# Side-chain swaps in a minibinder against profilin

The target is profilin from Branchiostoma.

Target sequence: MSWQQYVDQHLVATQCVTMAAICGLDGSIWAKSNGLELSQDEVATLARSFSKDEVLAANGIRIGGTKYIYLSGDDKLIRGKKDRQGVHIVKTKTAMVMALYAEPILPEQCAVVVEKLGDWLIQNDL

Starting binder sequence: DKMEKELEKQVKELIKLIKEGDEEKFVNLLFEFSAGAFKYILENPTEEGKEKIRKLFAELAEELKKHGMSKMAVNYFELSMFMAAVVMKQ

Co-folded model of the target and the binder:
């Protein structure tokens, strides 16, 4: 059982997200879907941005060099939007579960699967 | 259908692994089974198709209840079952 299987089979295969990743809070990328551009610097910046509403509003959410407008979040959640696309990021004890979605996928569909996997990691002390 | 028969075959092997207590092999095969189940639901989005998958998951749930496994393996099964239900709502 690998992190790549979680990304591919429990996130992407549901068709509730277009791309996804699971990353460590230290900036490490544990797994990501094919075609998702994501750097360690971007992951590390996001990991320290939870609850930083003013910073996120000013700088946006950067994934693969693409800027998403900050919509909302808290100490465990970051949500953003760019055109008809969006991003949903949840934080656990050690990791972040991240997914992108685009029409016709609804934000709520992405949120449900991302948050469930995040909850599962928390339940298992991750 | 070939996919349905493969899923049924995987359930039989998963039940065997439950009875043997082979959690590593159970979790690995469950991953493959879940991916196939999601694909089946998406290709057969009728209530009949969804019900076939529900019955397969219910069969596994009953066997896990009888024989048990570690909390980690049971939680992983429950995650897979939840994600199937999400796929069914698309």
């Amino acid at each position: 059982m690998s992190w790549q299987q979680y990304v591919d089979q429990h996130l992407v295969a549901t068709q509730c997200v277009t791309m996804a990743a699971i990353c460590g809070l230290d900036g490490s990328i544990w797994a990501k879907s094919n075609g998702l551009e994501l750097s360690q610097d971007e992951v590390a910046t996001l990991a320290r941005s939870f609850s930083k509403d003013e910073v996120l509003a000013a700088n946006g959410i950067r994934i693969g060099g693409t800027k998403y407008i900050y919509l909302s979040g808290d100490d465990k959640l970051i949500r953003g939007k760019k055109d008809r696309q969006g991003v949903h990021i949840v934080k656990t004890k050690t990791a972040m579960v991240m997914a992108l979605y685009a029409e016709p996928i609804l934000p709520e569909q992405c949120a449900v699967v991302v948050e469930k996997l995040g909850d599962w990691l928390i339940q298992n002390d991750l | 259908d070939k996919m349905e028969k493969e899923l049924e075959k995987q359930v039989k092997e998963l039940i065997k692994l439950i009875k043997e207590g082979d959690e590593e092999k159970f979790v690995n095969l469950l991953f493959e089974f879940s991916a196939g189940a999601f694909k089946y639901i998406l290709e057969n989005p009728t209530e009949e198709g969804k019900e076939k998958i529900r019955k397969l998951f219910a069969e596994l749930a009953e066997e896990l209840k009888k024989h048990g496994m570690s909390k980690m393996a049971v939680n992983y099964f429950e995650l897979s079952m939840f994600m199937a239900a999400v796929v069914m709502k698309q």

All structures here are computed, and every effect on binding is judged from those models rather than measured.

## Design 1: S80N

In this binder, S80N is predicted to boost binding. Ser80, on binder helix 4, only grazes the target's His10, and the longer Asn80 lightly touches both Gln9 and His10. The larger changes occur nearby: binder Leu79 and Met83 come to rest against His10, while on helix 2 Phe31 loses its packing with the target's Tyr6 and His10, and Ala35 with Gln9. The gain may come from helix 4 settling closer to His10. This design becomes the baseline.

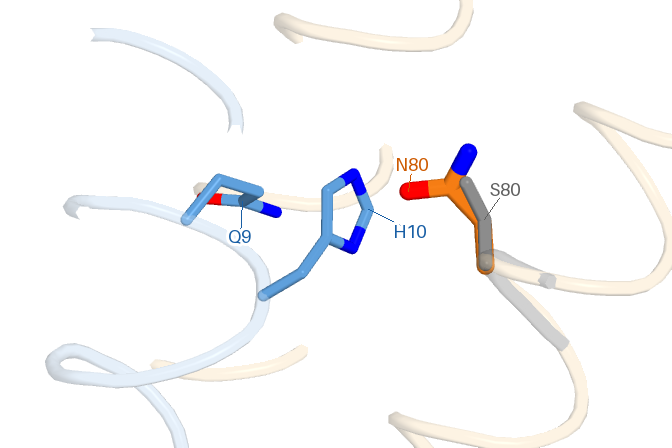
S80N beside the target's Gln9 and His10, with the old side chain in gray, the new one in orange and target residues in blue. Each close-up shows one of several predicted models, with close polar atoms joined by dashes; the description keeps to bonds found in a majority of the models.

## Design 2: A35D

A35D seems to hurt predicted binding badly. Position 35 of binder helix 2 skims the target's Gln9 with either side chain. Gln9 gains hydrogen bonds from binder Phe31 (a backbone bond) and Tyr76, so the contacts do not explain the loss. Possibly the carboxylate sheds water at the interface without finding a compensating charge. Ala35 stays.

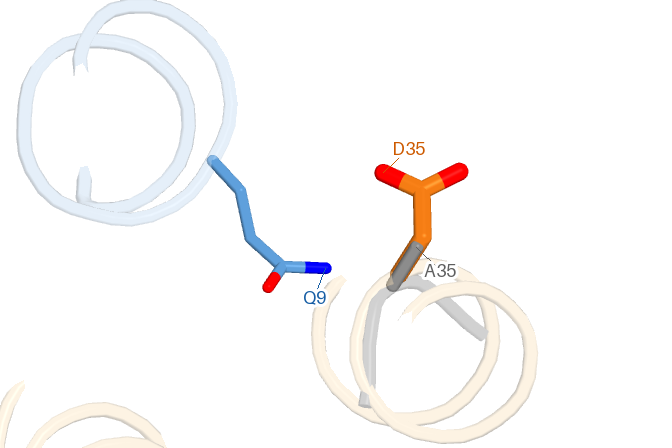
A35D beside the target's Gln9.

## Design 3: Y76L

The Y76L variant has much lower predicted affinity than the baseline. On binder helix 4, Tyr76 lies against the target's Met1 and Tyr6, whereas leucine meets Tyr6 and Trp120. Binder Phe31 and Val86 gain packing, and Phe38 loses its contact with target Gln9. In this setting, the smaller side chain may fail to fill the space the ring leaves. The swap is dropped.

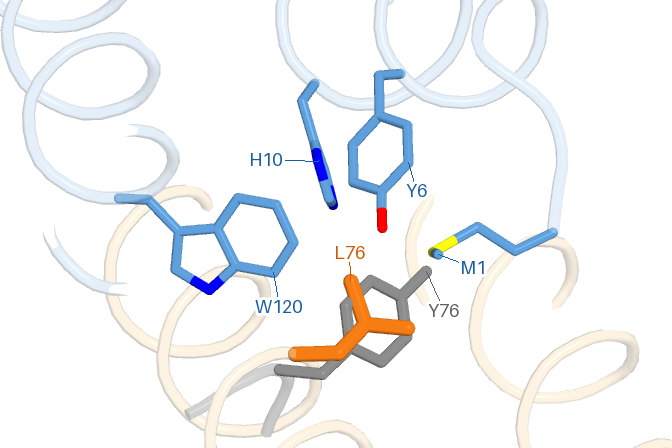
Y76L among the target's Met1, Tyr6, His10 and Trp120.

## Design 4: A35R, L42M and F82L

I'd call this trio a heavy loser for predicted binding. In the baseline, binder Ala35 brushes the target's Gln9, Leu42 rests on Gln15, and Phe82 covers Val112 and Lys116. The variant cannot be placed reliably on the target, so its contacts are unknown and no single swap can be blamed. The baseline stands.

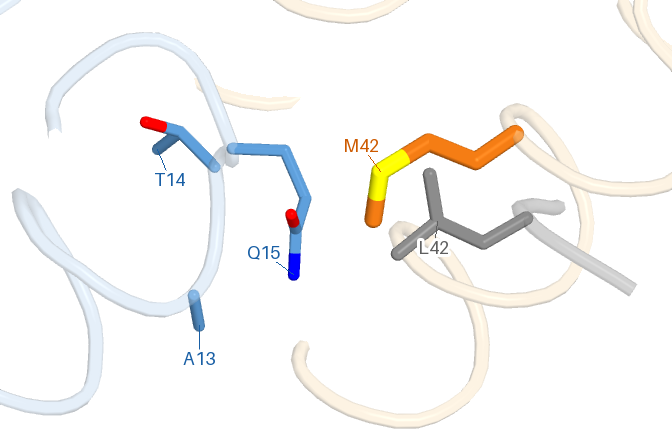
L42M with the target's Ala13, Thr14 and Gln15.

## Design 5: M72F

In this binder, M72F greatly boosts modelled binding. Met72, on binder helix 4, hardly reaches the target's Asn124, but Phe72 lies against Trp120. A rigid aromatic ring suits the broad face of an indole, and since no other contacts change, this pairing probably accounts for the gain. Phe72 joins Asn80 in the baseline.

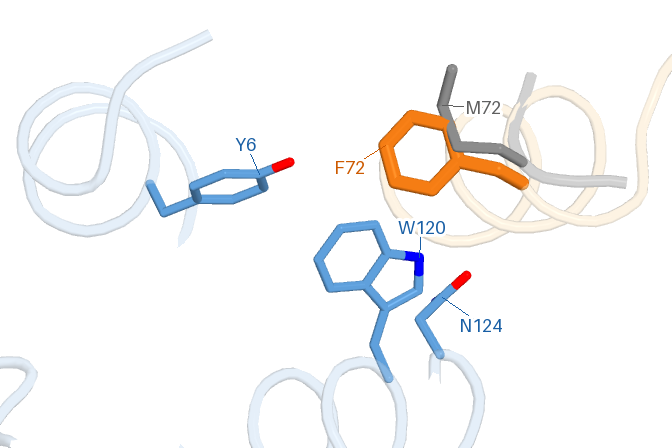
M72F near the target's Tyr6, Trp120 and Asn124.

## Design 6: F82V

F82V appears to do serious harm to predicted binding. From binder helix 4, Phe82 spans the target's Val112 and Lys116, while valine reaches only Lys116. Binder Phe38, Tyr76 and Leu79 also lose their hold on target Ala13, Tyr6 and Lys116, respectively. Valine is probably too short to cover the nonpolar patch formed by Val112 and the hydrocarbon stem of the lysine. Phe82 is kept.

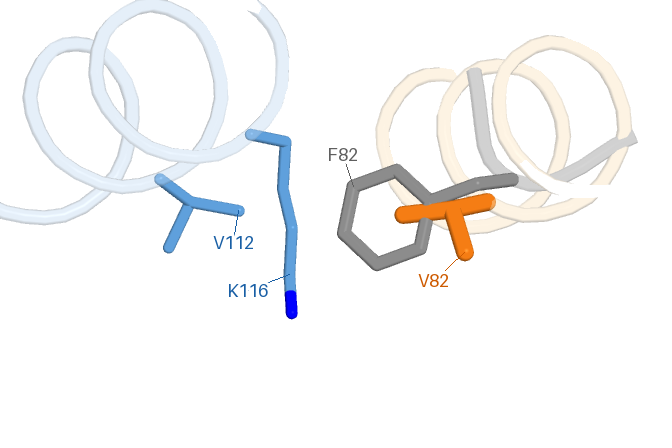
F82V opposite the target's Val112 and Lys116.

## Design 7: A35S

The A35S variant has a predicted affinity similar to the baseline's. Serine, like alanine, makes only glancing contact with the target's Gln9, and the other contacts persist. A small, uncharged polar group seems acceptable where aspartate is costly. With nothing gained, Ala35 remains.

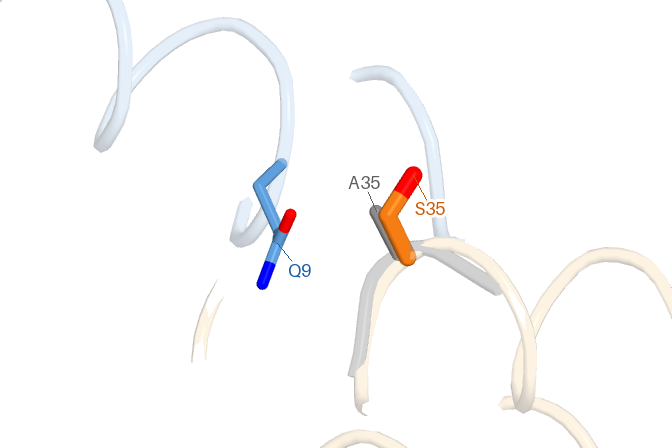
A35S beside the target's Gln9.

## Design 8: G49S, Y76L and N80S

I'd call this combination a winner for predicted binding. Position 49, on binder helix 3, has no lasting contact with the target before or after. Leu76 keeps the tyrosine's contacts with target Tyr6 and Trp120 but gives up Met1, and the restored Ser80 hydrogen-bonds to His10. On binder helix 2, Asn28 gains hydrogen bonds to the target's Gln5 and Met1 backbone, and Phe31 regains Tyr6. In exchange, binder Phe38 loses its packing with target Gln9, and Met83 with His10 and Thr14.

Y76L alone fares badly in design 3, and N80S undoes an earlier gain, so context appears to matter. Perhaps Phe72 now supplies enough aromatic bulk for a smaller neighbor to fit, although no swap can be credited separately. All three enter the baseline.

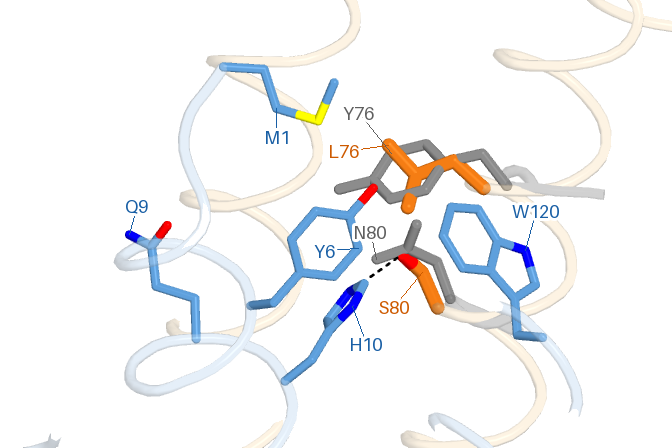
Y76L and N80S with the target's Met1, Tyr6, Gln9, His10 and Trp120.

## Design 9: E32K, L42N and F82M

In this binder, these swaps sharply reduce predicted binding. On helix 2, Lys32 grazes the target's Gln9 as glutamate does, and Asn42 keeps the contact with Gln15 while adding a hydrogen bond to the Thr14 backbone. Binder Met82, however, makes no stable contact in place of the ring's packing with target Val112 and Lys116. Binder Asn75, Met83 and Val86 gain contacts, while Phe31 and Leu79 lose some. The missing ring is a plausible cause, though the swaps are not separated here. None is kept.

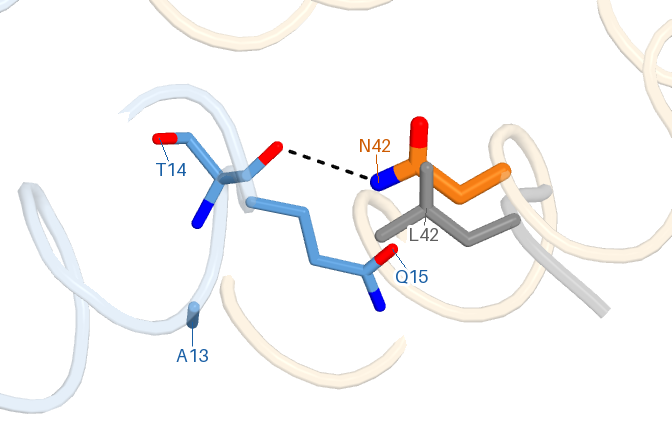
L42N with the target's Ala13, Thr14 and Gln15.

## Design 10: S80P

S80P seems to hurt computed binding severely. Proline removes the hydrogen bond to the target's His10 and offers no lasting contact in return. Lacking a backbone NH, it may also distort binder helix 4. That would fit the wider losses, as binder Asn28, Phe38 and Leu79 let go of target Gln5, His10 and Lys116, respectively. Ser80 stays.

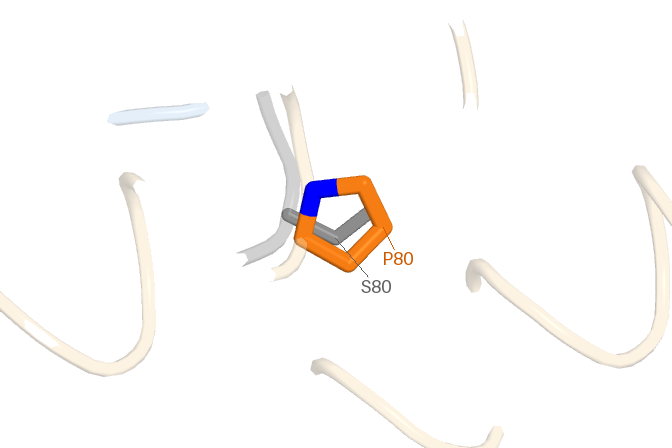
S80P, with the old binder laid onto the new pose and no target residue close enough to be drawn.

## Design 11: A35P, L79F and F82I

This variant's predicted affinity falls far below the baseline's. Binder Pro35 still rests on the target's Gln9. On helix 4, Phe79 adds target Leu117 to the leucine's contacts with His10, Lys116 and Trp120, but Ile82 loses Val112. Binder Asn28 also forfeits its hydrogen bonds to the target, and Met83 its packing with Lys116. A proline within helix 2 and the shorter reach at position 82 could both contribute. The baseline is unchanged.

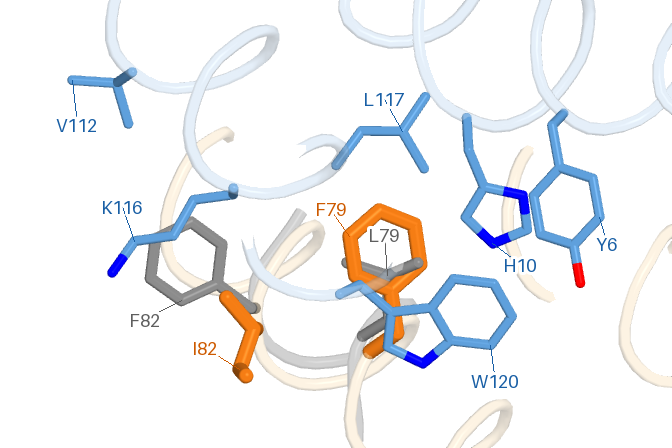
L79F and F82I with the target's Tyr6, His10, Val112, Lys116, Leu117 and Trp120.

## Design 12: L76I, L79A and F82I

I'd call this set a loser for modelled binding, by a wide margin. In the baseline, these helix 4 residues form a nonpolar strip across the target's Tyr6, His10, Val112, Lys116 and Trp120. Trimming the middle and reshaping both ends plausibly spoils the fit, but the variant's placement is too uncertain to show new contacts. All three swaps are discarded.

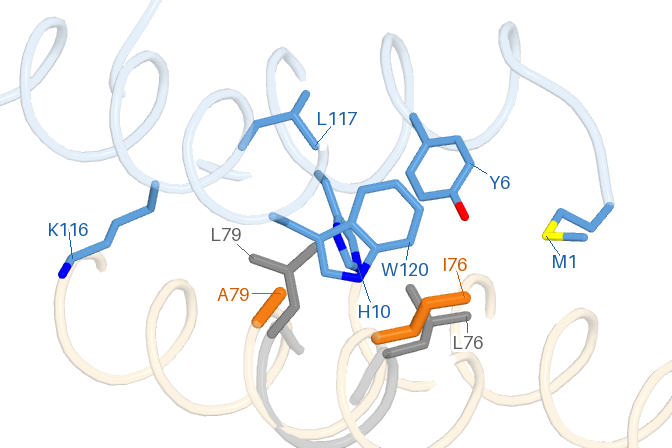
L79A and L76I with the target's Met1, Tyr6, His10, Lys116, Leu117 and Trp120.

## Design 13: E32K

In this binder, E32K alone reduces predicted binding. Either side chain only brushes the target's Gln9, so the contacts offer no explanation. The charge reversal might act at longer range or within the binder itself, and it may account for part of the loss in design 9. Glu32 is retained.

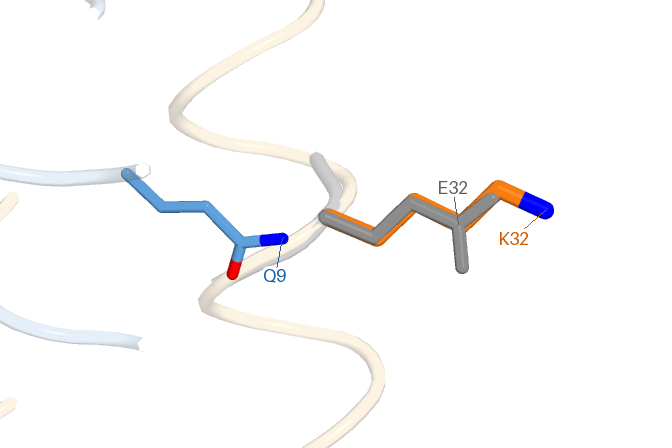
E32K beside the target's Gln9.

## Design 14: L42F

L42F looks harmful to predicted binding. From binder helix 2, Leu42 leans on Gln15 in a target loop, and phenylalanine extends that contact to Thr14. One turn away, however, binder Phe38 loses target His10. The bulkier ring may gain its extra contact at the expense of its neighbor's fit. Leu42 stays.

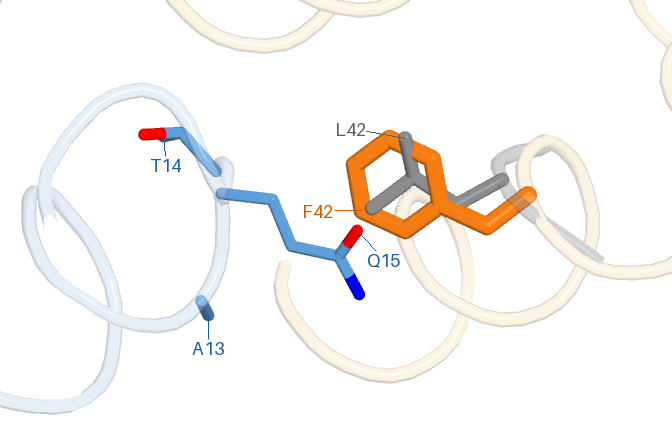
L42F with the target's Ala13, Thr14 and Gln15.

## Design 15: F31R, S80T and Q90F

Expected affinity is far lower for this variant than for the baseline. Binder Phe31 nestles among the target's Met1, Gln5, Tyr6, Gln9 and His10, of which arginine keeps only the glutamines. Thr80 lacks the serine's hydrogen bond to target His10. At the binder's C-terminus, Phe90 lies against target Gln109 but cannot replace the glutamine's hydrogen bonds to that residue and the Thr14 backbone. Binder Asn28 and Ala35 lose contacts too, and gains at Ser34, Leu76 and Met83 do not compensate. Any of the swaps could contribute, and none is carried forward.

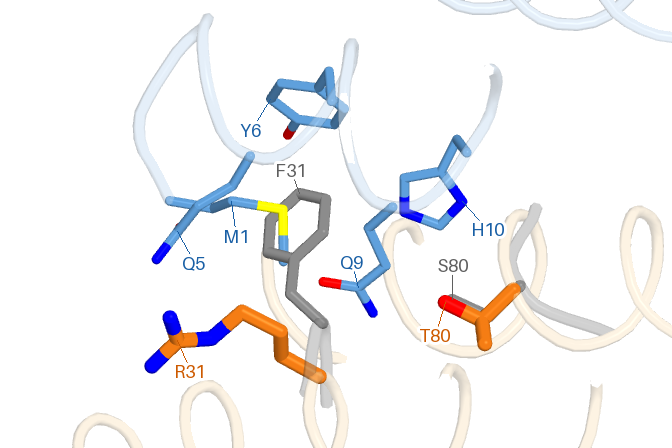
F31R and S80T with the target's Met1, Gln5, Tyr6, Gln9 and His10.

## Design 16: S34V

I'd call S34V a major loser for predicted binding. Ser34, on binder helix 2, just reaches the target's His10, and valine skims both Gln9 and His10. Along the same helix, Asn28 loses its hydrogen bond to target Gln5, and Ala35 and Phe38 lose their packing with Gln9 and His10, respectively. The branched side chain may wedge the helix away from the target. Ser34 is kept.

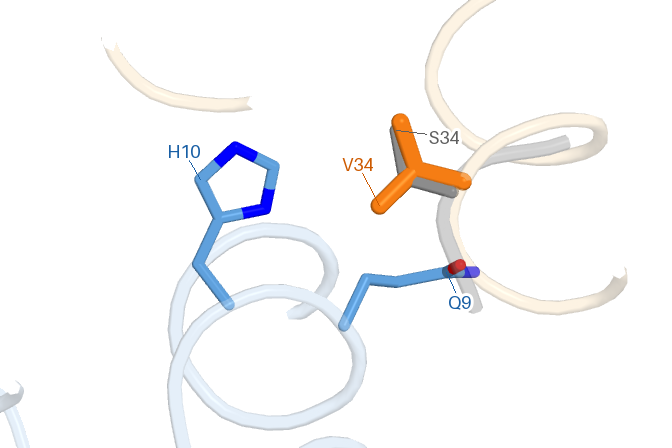
S34V beside the target's Gln9 and His10.

## Design 17: F38W

In this binder, F38W strongly reduces computed binding. Phe38, on helix 2, covers the target's His10, Ala13 and Thr14. Tryptophan trades Thr14 for Gln9, and binder Asn28 loses its hydrogen bond to target Gln5. The larger indole probably cannot occupy the same niche without disturbing the helix. Phe38 remains.

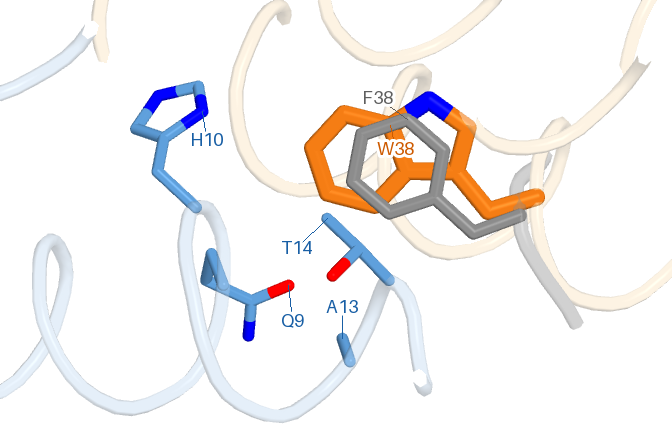
F38W with the target's Gln9, His10, Ala13 and Thr14.

## Design 18: F82L

F82L seems to hurt predicted binding. Leucine loses the target's Val112 and scarcely reaches Lys116. Binder Leu79 also loses Lys116, although Met83 gains target Leu117. As with valine, a nonpolar side chain appears insufficient without the ring's breadth and reach. The baseline keeps Phe82.

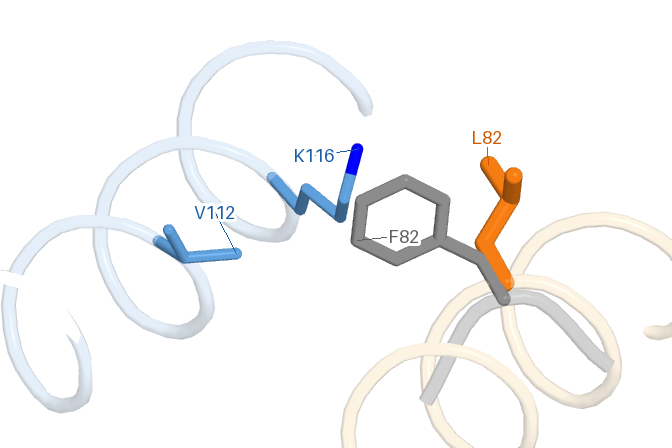
F82L opposite the target's Val112 and Lys116.

## Design 19: L42N

The L42N variant roughly matches the baseline in predicted affinity. Binder Asn42 keeps the leucine's contact with target Gln15 and adds a hydrogen bond to the Thr14 backbone. That bond may only repay the cost of stripping water from the amide. The result suggests that the loss in design 9 comes mainly from the other swaps. Leu42 is retained.

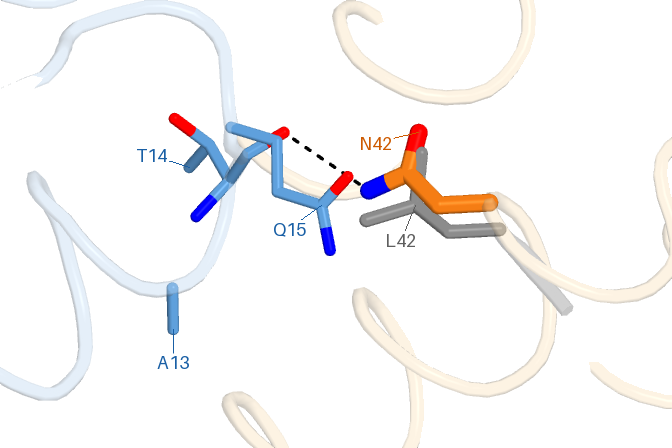
L42N beside the target's Ala13, Thr14 and Gln15.

## What the predictions favor

The best overall is design 8, which is predicted to bind far better than the start. It carries G49S, M72F and Y76L, with position 80 back at serine.

Final binder sequence: DKMEKELEKQVKELIKLIKEGDEEKFVNLLFEFSAGAFKYILENPTEESKEKIRKLFAELAEELKKHGMSKFAVNLFELSMFMAAVVMKQ

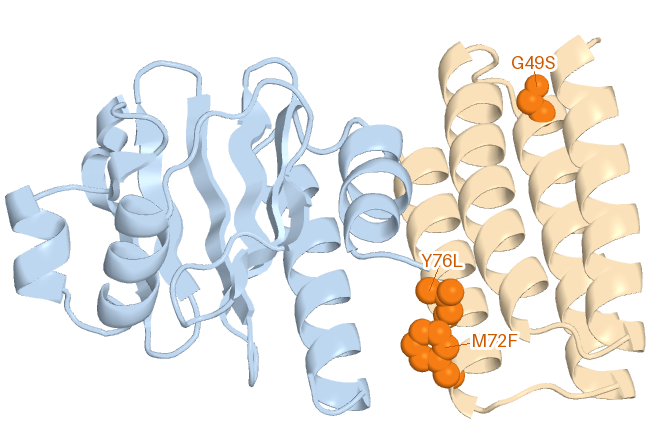
The final complex, with the target in pale blue, the binder in pale orange and the side chains that differ from the start as orange spheres.

The predictions favor a largely nonpolar face built from binder helices 2 and 4. On helix 4, the clearest preferences are for phenylalanine at 72, against the target's Trp120, and at 82, across Val112 and Lys116. Binder Leu79, Met83, Val86 and Val87 extend this surface, though none is tested alone. Leucine at 76 is favored only in combination, in a binder that also has Ser49, Phe72 and Ser80. On helix 2, Phe31 and Phe38 cover target residues from Met1 to Thr14.

Polar side chains supply the modelled hydrogen bonds: binder Asn28 to the target's Met1 backbone and Gln5, Ser80 to His10, and Gln90 to the Thr14 backbone and Gln109. Small, uncharged residues are preferred at binder positions 34 and 35, near target Gln9 and His10, while position 42 accepts leucine or asparagine.

The predictions disfavor replacing the binder's ring at 82 with an aliphatic side chain, adding bulk at 34, 38 or 42, and introducing aspartate at 35, lysine at 32 or proline in the interface helices. An added contact seems worth little if it unseats its neighbors.